A binder for this site on Wag31, a mycobacterial cell wall synthesis protein, faces a mixed chemical problem. Helices and a loop present greasy side chains among acidic and basic ones. Covering the greasy parts can release water favorably, but any charge buried along the way needs a partner.

Target sequence: MGDGELTAEDLRNVTFEKPPWGKRGYDEKSVQDFVALAARRLDGRGHLSAEDVRAVRFNKPPFGKRGFDEQQVDALLDDIAAAIADLDA

Starting nanobody (VHH): QVQLVESGGGLVQPGGSLRLSCAASGSTSNVKLMGWYRQAPGEQRESVASMFGEVLPLYADSVKGRFTISRDNAKNTVALQMNSLKPEDTAVYYCHALSILGGGTTDYWGQGTQVTVSS

Modelled complex:
Amino acid sequence: MGDGELTAEDLRNVTFEKPPWGKRGYDEKSVQDFVALAARRLDGRGHLSAEDVRAVRFNKPPFGKRGFDEQQVDALLDDIAAAIADLDA
Amino acid sequence: QVQLVESGGGLVQPGGSLRLSCAASGSTSNVKLMGWYRQAPGEQRESVASMFGEVLPLYADSVKGRFTISRDNAKNTVALQMNSLKPEDTAVYYCHALSILGGGTTDYWGQGTQVTVSS
């Protein structure tokens, strides 16, 4: 977890682990697309609020795919929402 | 390459309604966000409403409750229903599309349509 200064470059380089054995995570493409949108917001482009980040939901991955670990993605979403709230403050 | 074709602007009295529509064509498979920006004279272009996918609408605070965005990904169209219009909504409204592929993003813009709210 970062030191409270999450940046667009941090988001461009983020990686997620697969979920625990026996679990399916979030769809990879959907998460990657949303993280790209959030990076744009941290660069000062577009309109994405902390409320919007908290509202986002991701589907399960396609059959045969495990996706990204839900807890890791959820933790990053919390960090993104906090960073955006600081910009709006 | 994505092309955006807008329609629906015009002149309306305060309290009135308008519906803007925009169709995307070309290489649209990676268009993840479609929506609307606006620019009034002497002001910077600002985001009004956008749809991420088909299920996450994003609205500027100034239009929440009055504007409703909808998107039809099968037809690559987005529409903006604008109700309870105020003189402050007067602006050129631009359709916007965001293509996301890998880590890269590309913005596409329409030509703009004038919306005028005046007595």

Residues are numbered sequentially along each chain, without an antibody numbering scheme, and every mutation is in the binder. All structures are computed, and each outcome reflects a predicted interface score that no experiment has confirmed.

## Candidate 1

K32I+L58I+T105I+D107Q reduces predicted binding relative to the starting design. Originally, binder K32 in CDR1 forms a salt bridge with target D33, L58 in CDR2 rests against target L48 and D52, and T105 and D107 in CDR3 hold target R40 through a hydrogen bond and a salt bridge. The candidate has no reliable pose. Losing three polar partners is a plausible cause, but the individual effects cannot be separated.

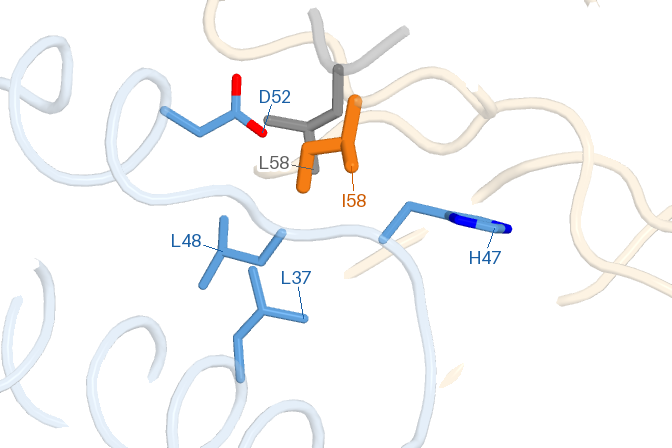
L58I near target L37, H47, L48 and D52, with the old side chain gray, the new one orange and target residues blue. Only one of the repeated predictions is pictured each time, with dashes for its possible hydrogen bonds; the text counts only contacts that most of the models share.

## Candidate 2

With L98E, predicted binding is greatly reduced. Binder L98 in CDR3 lies against target R40, so glutamate might seem a natural partner, yet the model cannot place this variant with confidence. Arginine also has a hydrocarbon stem and a flat face, which leucine may cover better than a charged group can.

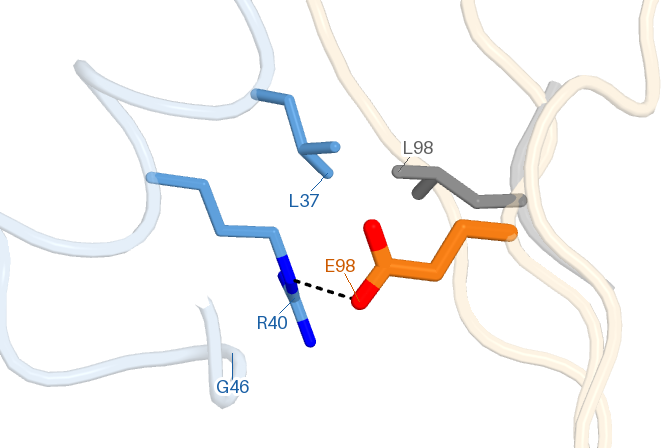
L98E with target L37, R40 and G46.

## Candidate 3

K32Y is far inferior by the score. Binder K32 sits near the like charge of target K29, but it also leans on target D33 and pairs with its carboxylate. Tyrosine removes both the possible repulsion and the salt bridge, and no dependable pose results. The attraction probably matters more.

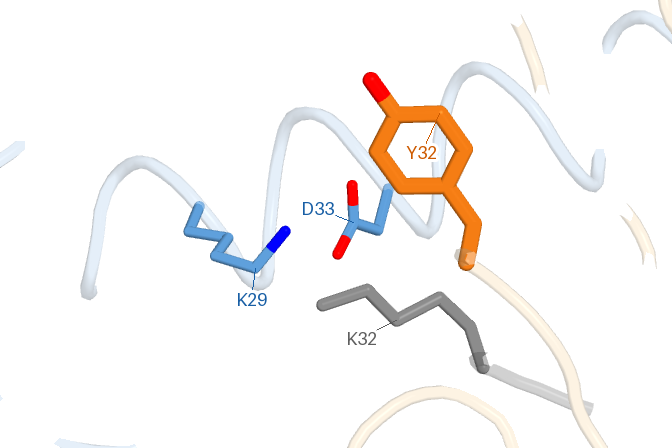
K32Y beside target K29 and D33.

## Candidate 4

D107I sharply reduces predicted binding. Isoleucine cannot reproduce the salt bridge from binder D107 to target R40, and the placement of the nanobody becomes uncertain. Together with candidate 2, this suggests that an acid helps near R40 only when suitably positioned.

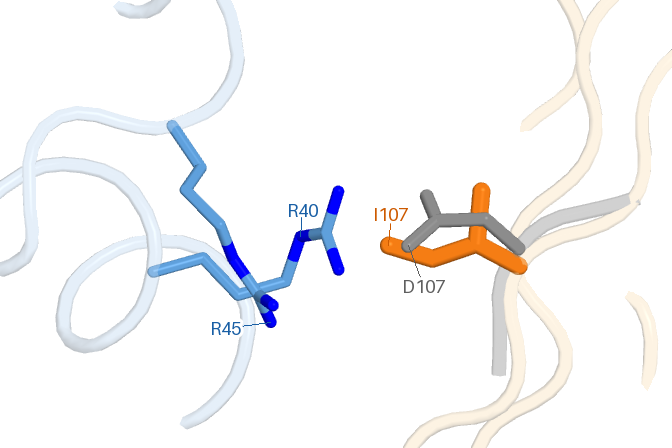
D107I, overlaid on the earlier design's pose, with target R40 and R45.

## Candidate 5

F52G scores as far inferior to the starting design. The ring of binder F52 in CDR2 spans target D33, F34 and L37, while the glycine variant has no trustworthy pose. Removing the side chain presumably uncovers this largely hydrophobic patch and may also loosen the loop.

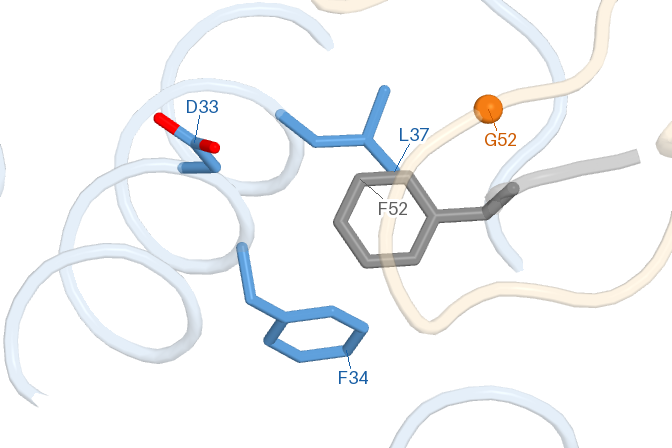
F52G facing target D33, F34 and L37.

## Candidate 6

L58I+Y59Q+L101D+G102R improves predicted binding and becomes the running best. Binder I58 keeps leucine's contacts with target L48 and D52 and adds target H47. Next door, the backbone hydrogen bond from binder Y59 to that histidine gives way to a glancing contact from Q59. Binder L56 also gains contact with target F34.

CDR3 positions 101 and 102 make no lasting contact before or after. A better seating of CDR2 could explain the gain, but no mutation can be credited from this comparison alone.

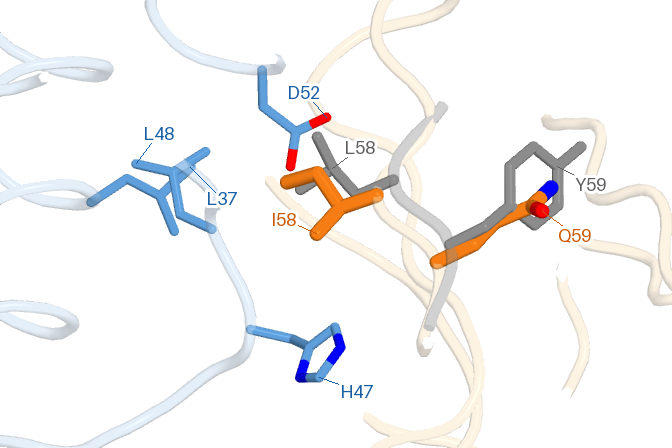
L58I and Y59Q with target L37, H47, L48 and D52.

## Candidate 7

Predicted binding is reduced by F52M. Methionine still reaches target F34 and L37 but loses phenylalanine's contact with target D33, and binder L56 slips off target V56. A flexible hydrophobic chain seems to be only a partial substitute for the broad, rigid ring.

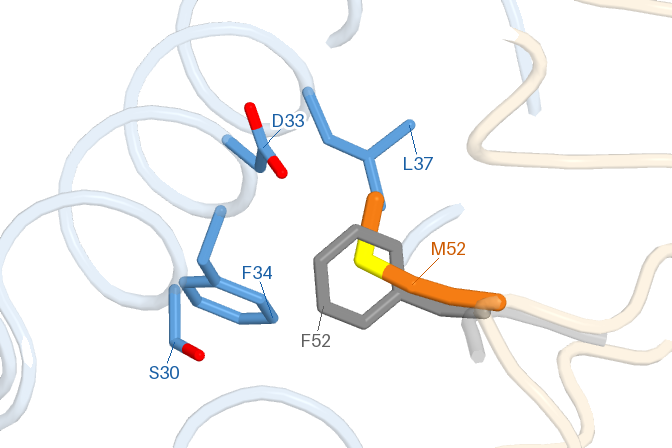
F52M among target S30, D33, F34 and L37.

## Candidate 8

I58S+L98I+G103D+T105A is far inferior to the running best by the score. Before the change, binder I58 meets target H47, L48 and D52, L98 and T105 both engage target R40, and G103 grazes target A36. Afterwards there is no credible pose. Serine offers less nonpolar surface and alanine lacks threonine's hydroxyl, so two regions may weaken at once, although any of the four mutations could contribute.

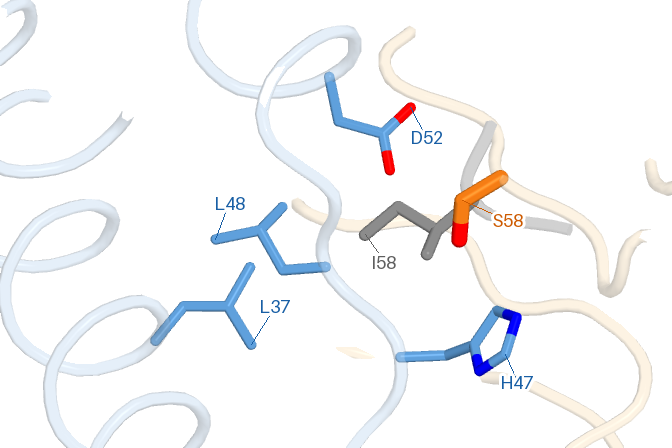
I58S, overlaid on the earlier design's pose, with target L37, H47, L48 and D52.

## Candidate 9

V55T improves predicted binding and is carried forward. Neither valine nor threonine at this CDR2 position touches the target consistently, so the contacts do not explain the gain. Threonine keeps valine's branched shape while adding a hydroxyl, which might suit the local loop environment.

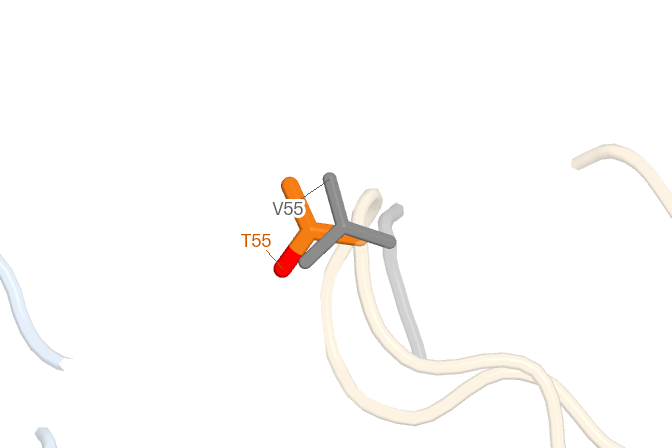
V55T, with no target residue close enough to draw.

## Candidate 10

For I58L+S99D+D101R+T105E, predicted binding is much reduced. Binder E105 replaces threonine's hydrogen bond and packing against target R40 with salt bridges to target R40 and R45. Position 58 meets target L48 and D52 with either side chain, positions 99 and 101 stay clear of the target, and binder L56 loses contact with target A55.

The cause is not isolated, but new salt bridges evidently do not guarantee a better score. Charged groups must give up water to pair, and the exchange may not pay.

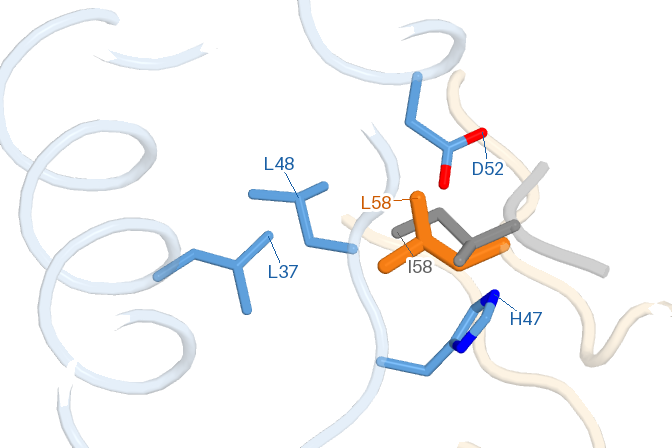
I58L near target L37, H47, L48 and D52.

## Candidate 11

By the score, L56T is far inferior. Binder L56 in CDR2 covers target A55 and V56, whereas the shorter, more polar threonine only brushes V56. Binder T105 also stops packing against target R40. These nonpolar target residues appear to need leucine's reach, and losing it may shift the wider interface.

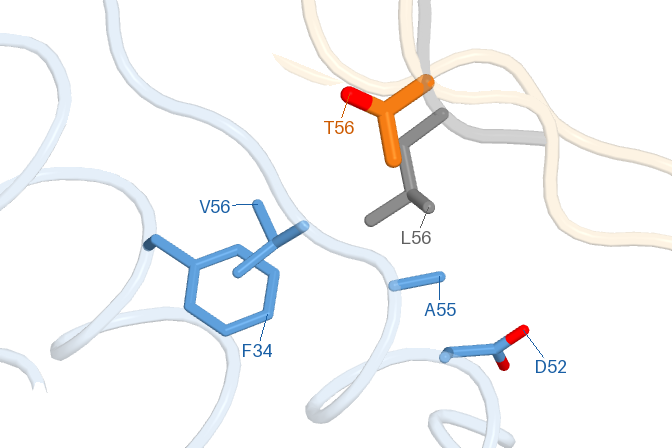
L56T with target F34, D52, A55 and V56.

## Candidate 12

L33V+S50N+I58V+H96Y greatly reduces predicted binding. In the running best, binder L33 and H96 lightly touch target L37 and R40 respectively, S50 has no persistent contact, and I58 rests on target L48 and D52. The variant cannot be placed reliably. Two side chains shrink and two grow, which could disturb the shape of the binding face, but the responsible change is unknown.

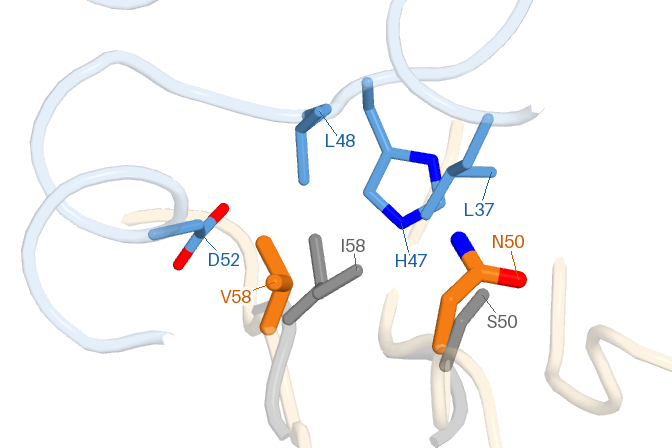
I58V and S50N, overlaid on the earlier design's pose, with target L37, H47, L48 and D52.

## Candidate 13

I58D leaves predicted binding far below that of the running best. It puts a carboxylate where binder I58 meets target L48 and D52, and the pose becomes uncertain. Aspartate is likely a poor match for both neighbors, offering little hydrophobic surface to the leucine and a like charge to the acid.

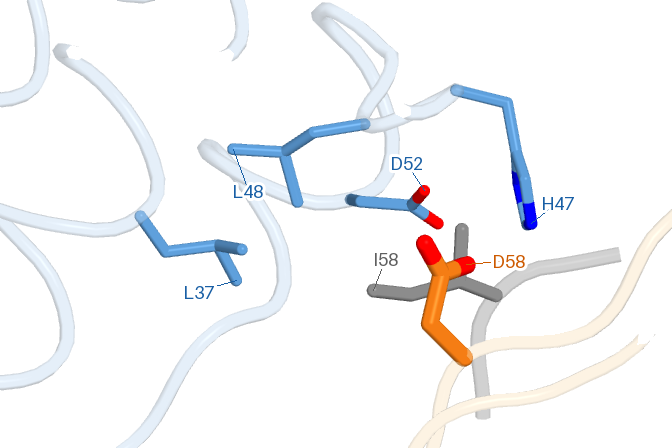
I58D beside target L37, H47, L48 and D52.

## Candidate 14

F52G+I58L+L98F+T105L is heavily inferior by the score. It alters the binder's contacts with target D33, F34 and L37 (position 52), L48 and D52 (position 58), and R40 (positions 98 and 105), and no convincing pose emerges. F52G is damaging alone in candidate 5 and could account for this result, so little can be concluded about the other three mutations.

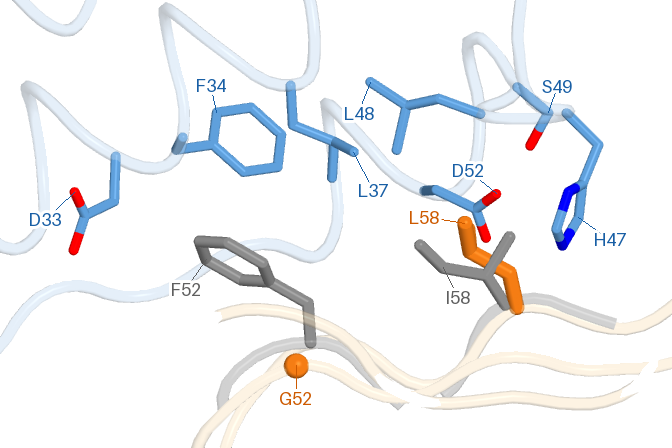
I58L and F52G, overlaid on the earlier design's pose, with target D33, F34, L37, H47, L48 and D52.

## Candidate 15

S99E improves predicted binding, giving a new running best. This CDR3 position has no stable target contact as serine or glutamate, so any explanation is tentative. An effect on loop shape or longer-range electrostatics is possible. The aspartate at this position in candidate 10 comes with three other mutations and cannot show whether charge alone helps.

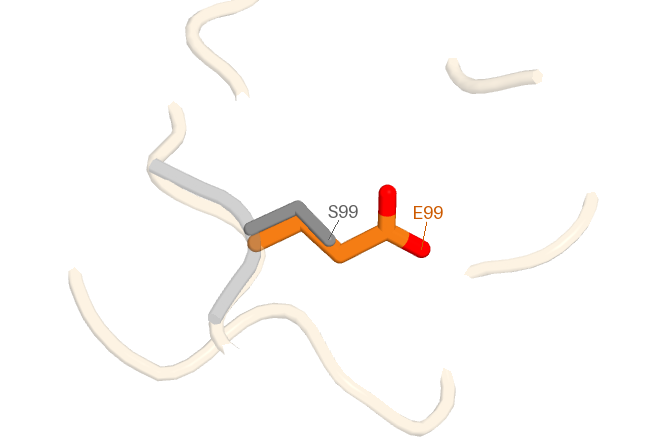
S99E, with no target residue near enough to be shown.

## Candidate 16

With Q59Y, predicted binding is strongly reduced. Binder Q59 just touches target H47, while the restored tyrosine makes no steady contact and does not recover the starting design's backbone hydrogen bond. Binder L33 gains packing against target L37, but these small changes hardly explain so large a drop. The reversal does isolate position 59, showing that glutamine is preferred in this background.

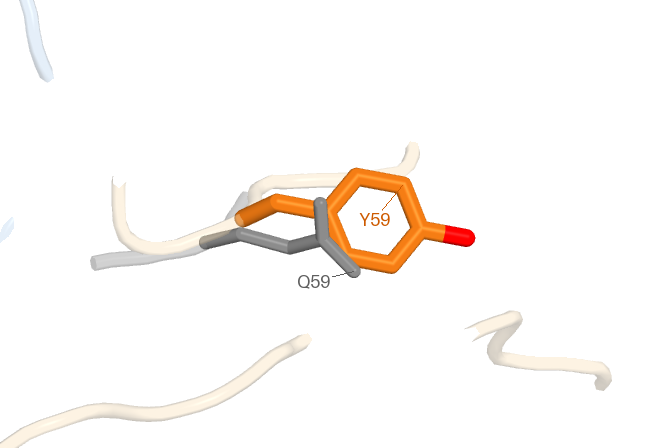
Q59Y, with no target residue within drawing range.

## The resulting design

The overall best is candidate 15, which carries V55T+L58I+Y59Q+S99E+L101D+G102R. It is far superior to the start by the score, and its interface is predicted with confidence.

Final sequence: QVQLVESGGGLVQPGGSLRLSCAASGSTSNVKLMGWYRQAPGEQRESVASMFGETLPIQADSVKGRFTISRDNAKNTVALQMNSLKPEDTAVYYCHALEIDRGGTTDYWGQGTQVTVSS

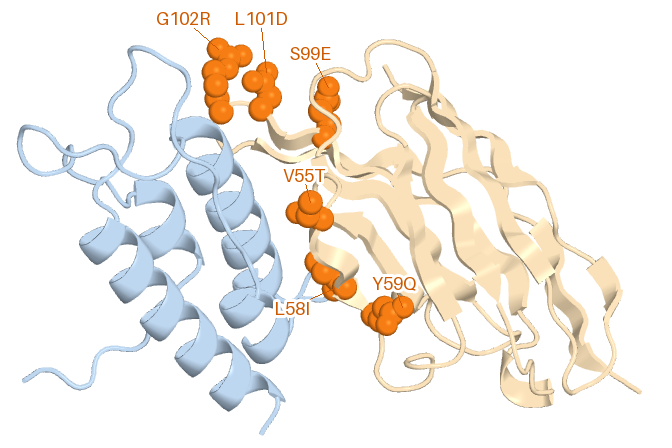
The whole final complex, with the target pale blue, the binder pale orange and side chains that differ from the start as orange spheres.

## What this target wants

The predictions favor a hydrophobic CDR2 face: aromatic F52 over target D33, F34 and L37, L56 reaching target A55 and V56, and I58 against target H47, L48 and D52. Glutamine is favored over tyrosine at neighboring position 59.

Around that face, they favor matched charges, with binder K32 paired to target D33 and binder D107 to target R40 and R45. Nonpolar L98 and hydrogen-bonding T105 complete the setting for target R40, although T105 is never varied alone. Binder S47 on target H47, K64 with target E51 and I100 on target D33 also persist, but are untested.

The modelled results argue against shrinking F52 or L56, removing the charge at 32 or 107, and placing an acid at 58 or 98. With those contacts preserved, they favor exploring polar residues at nearby loop positions, as with T55 and E99, which improve predicted binding without steadily touching the target.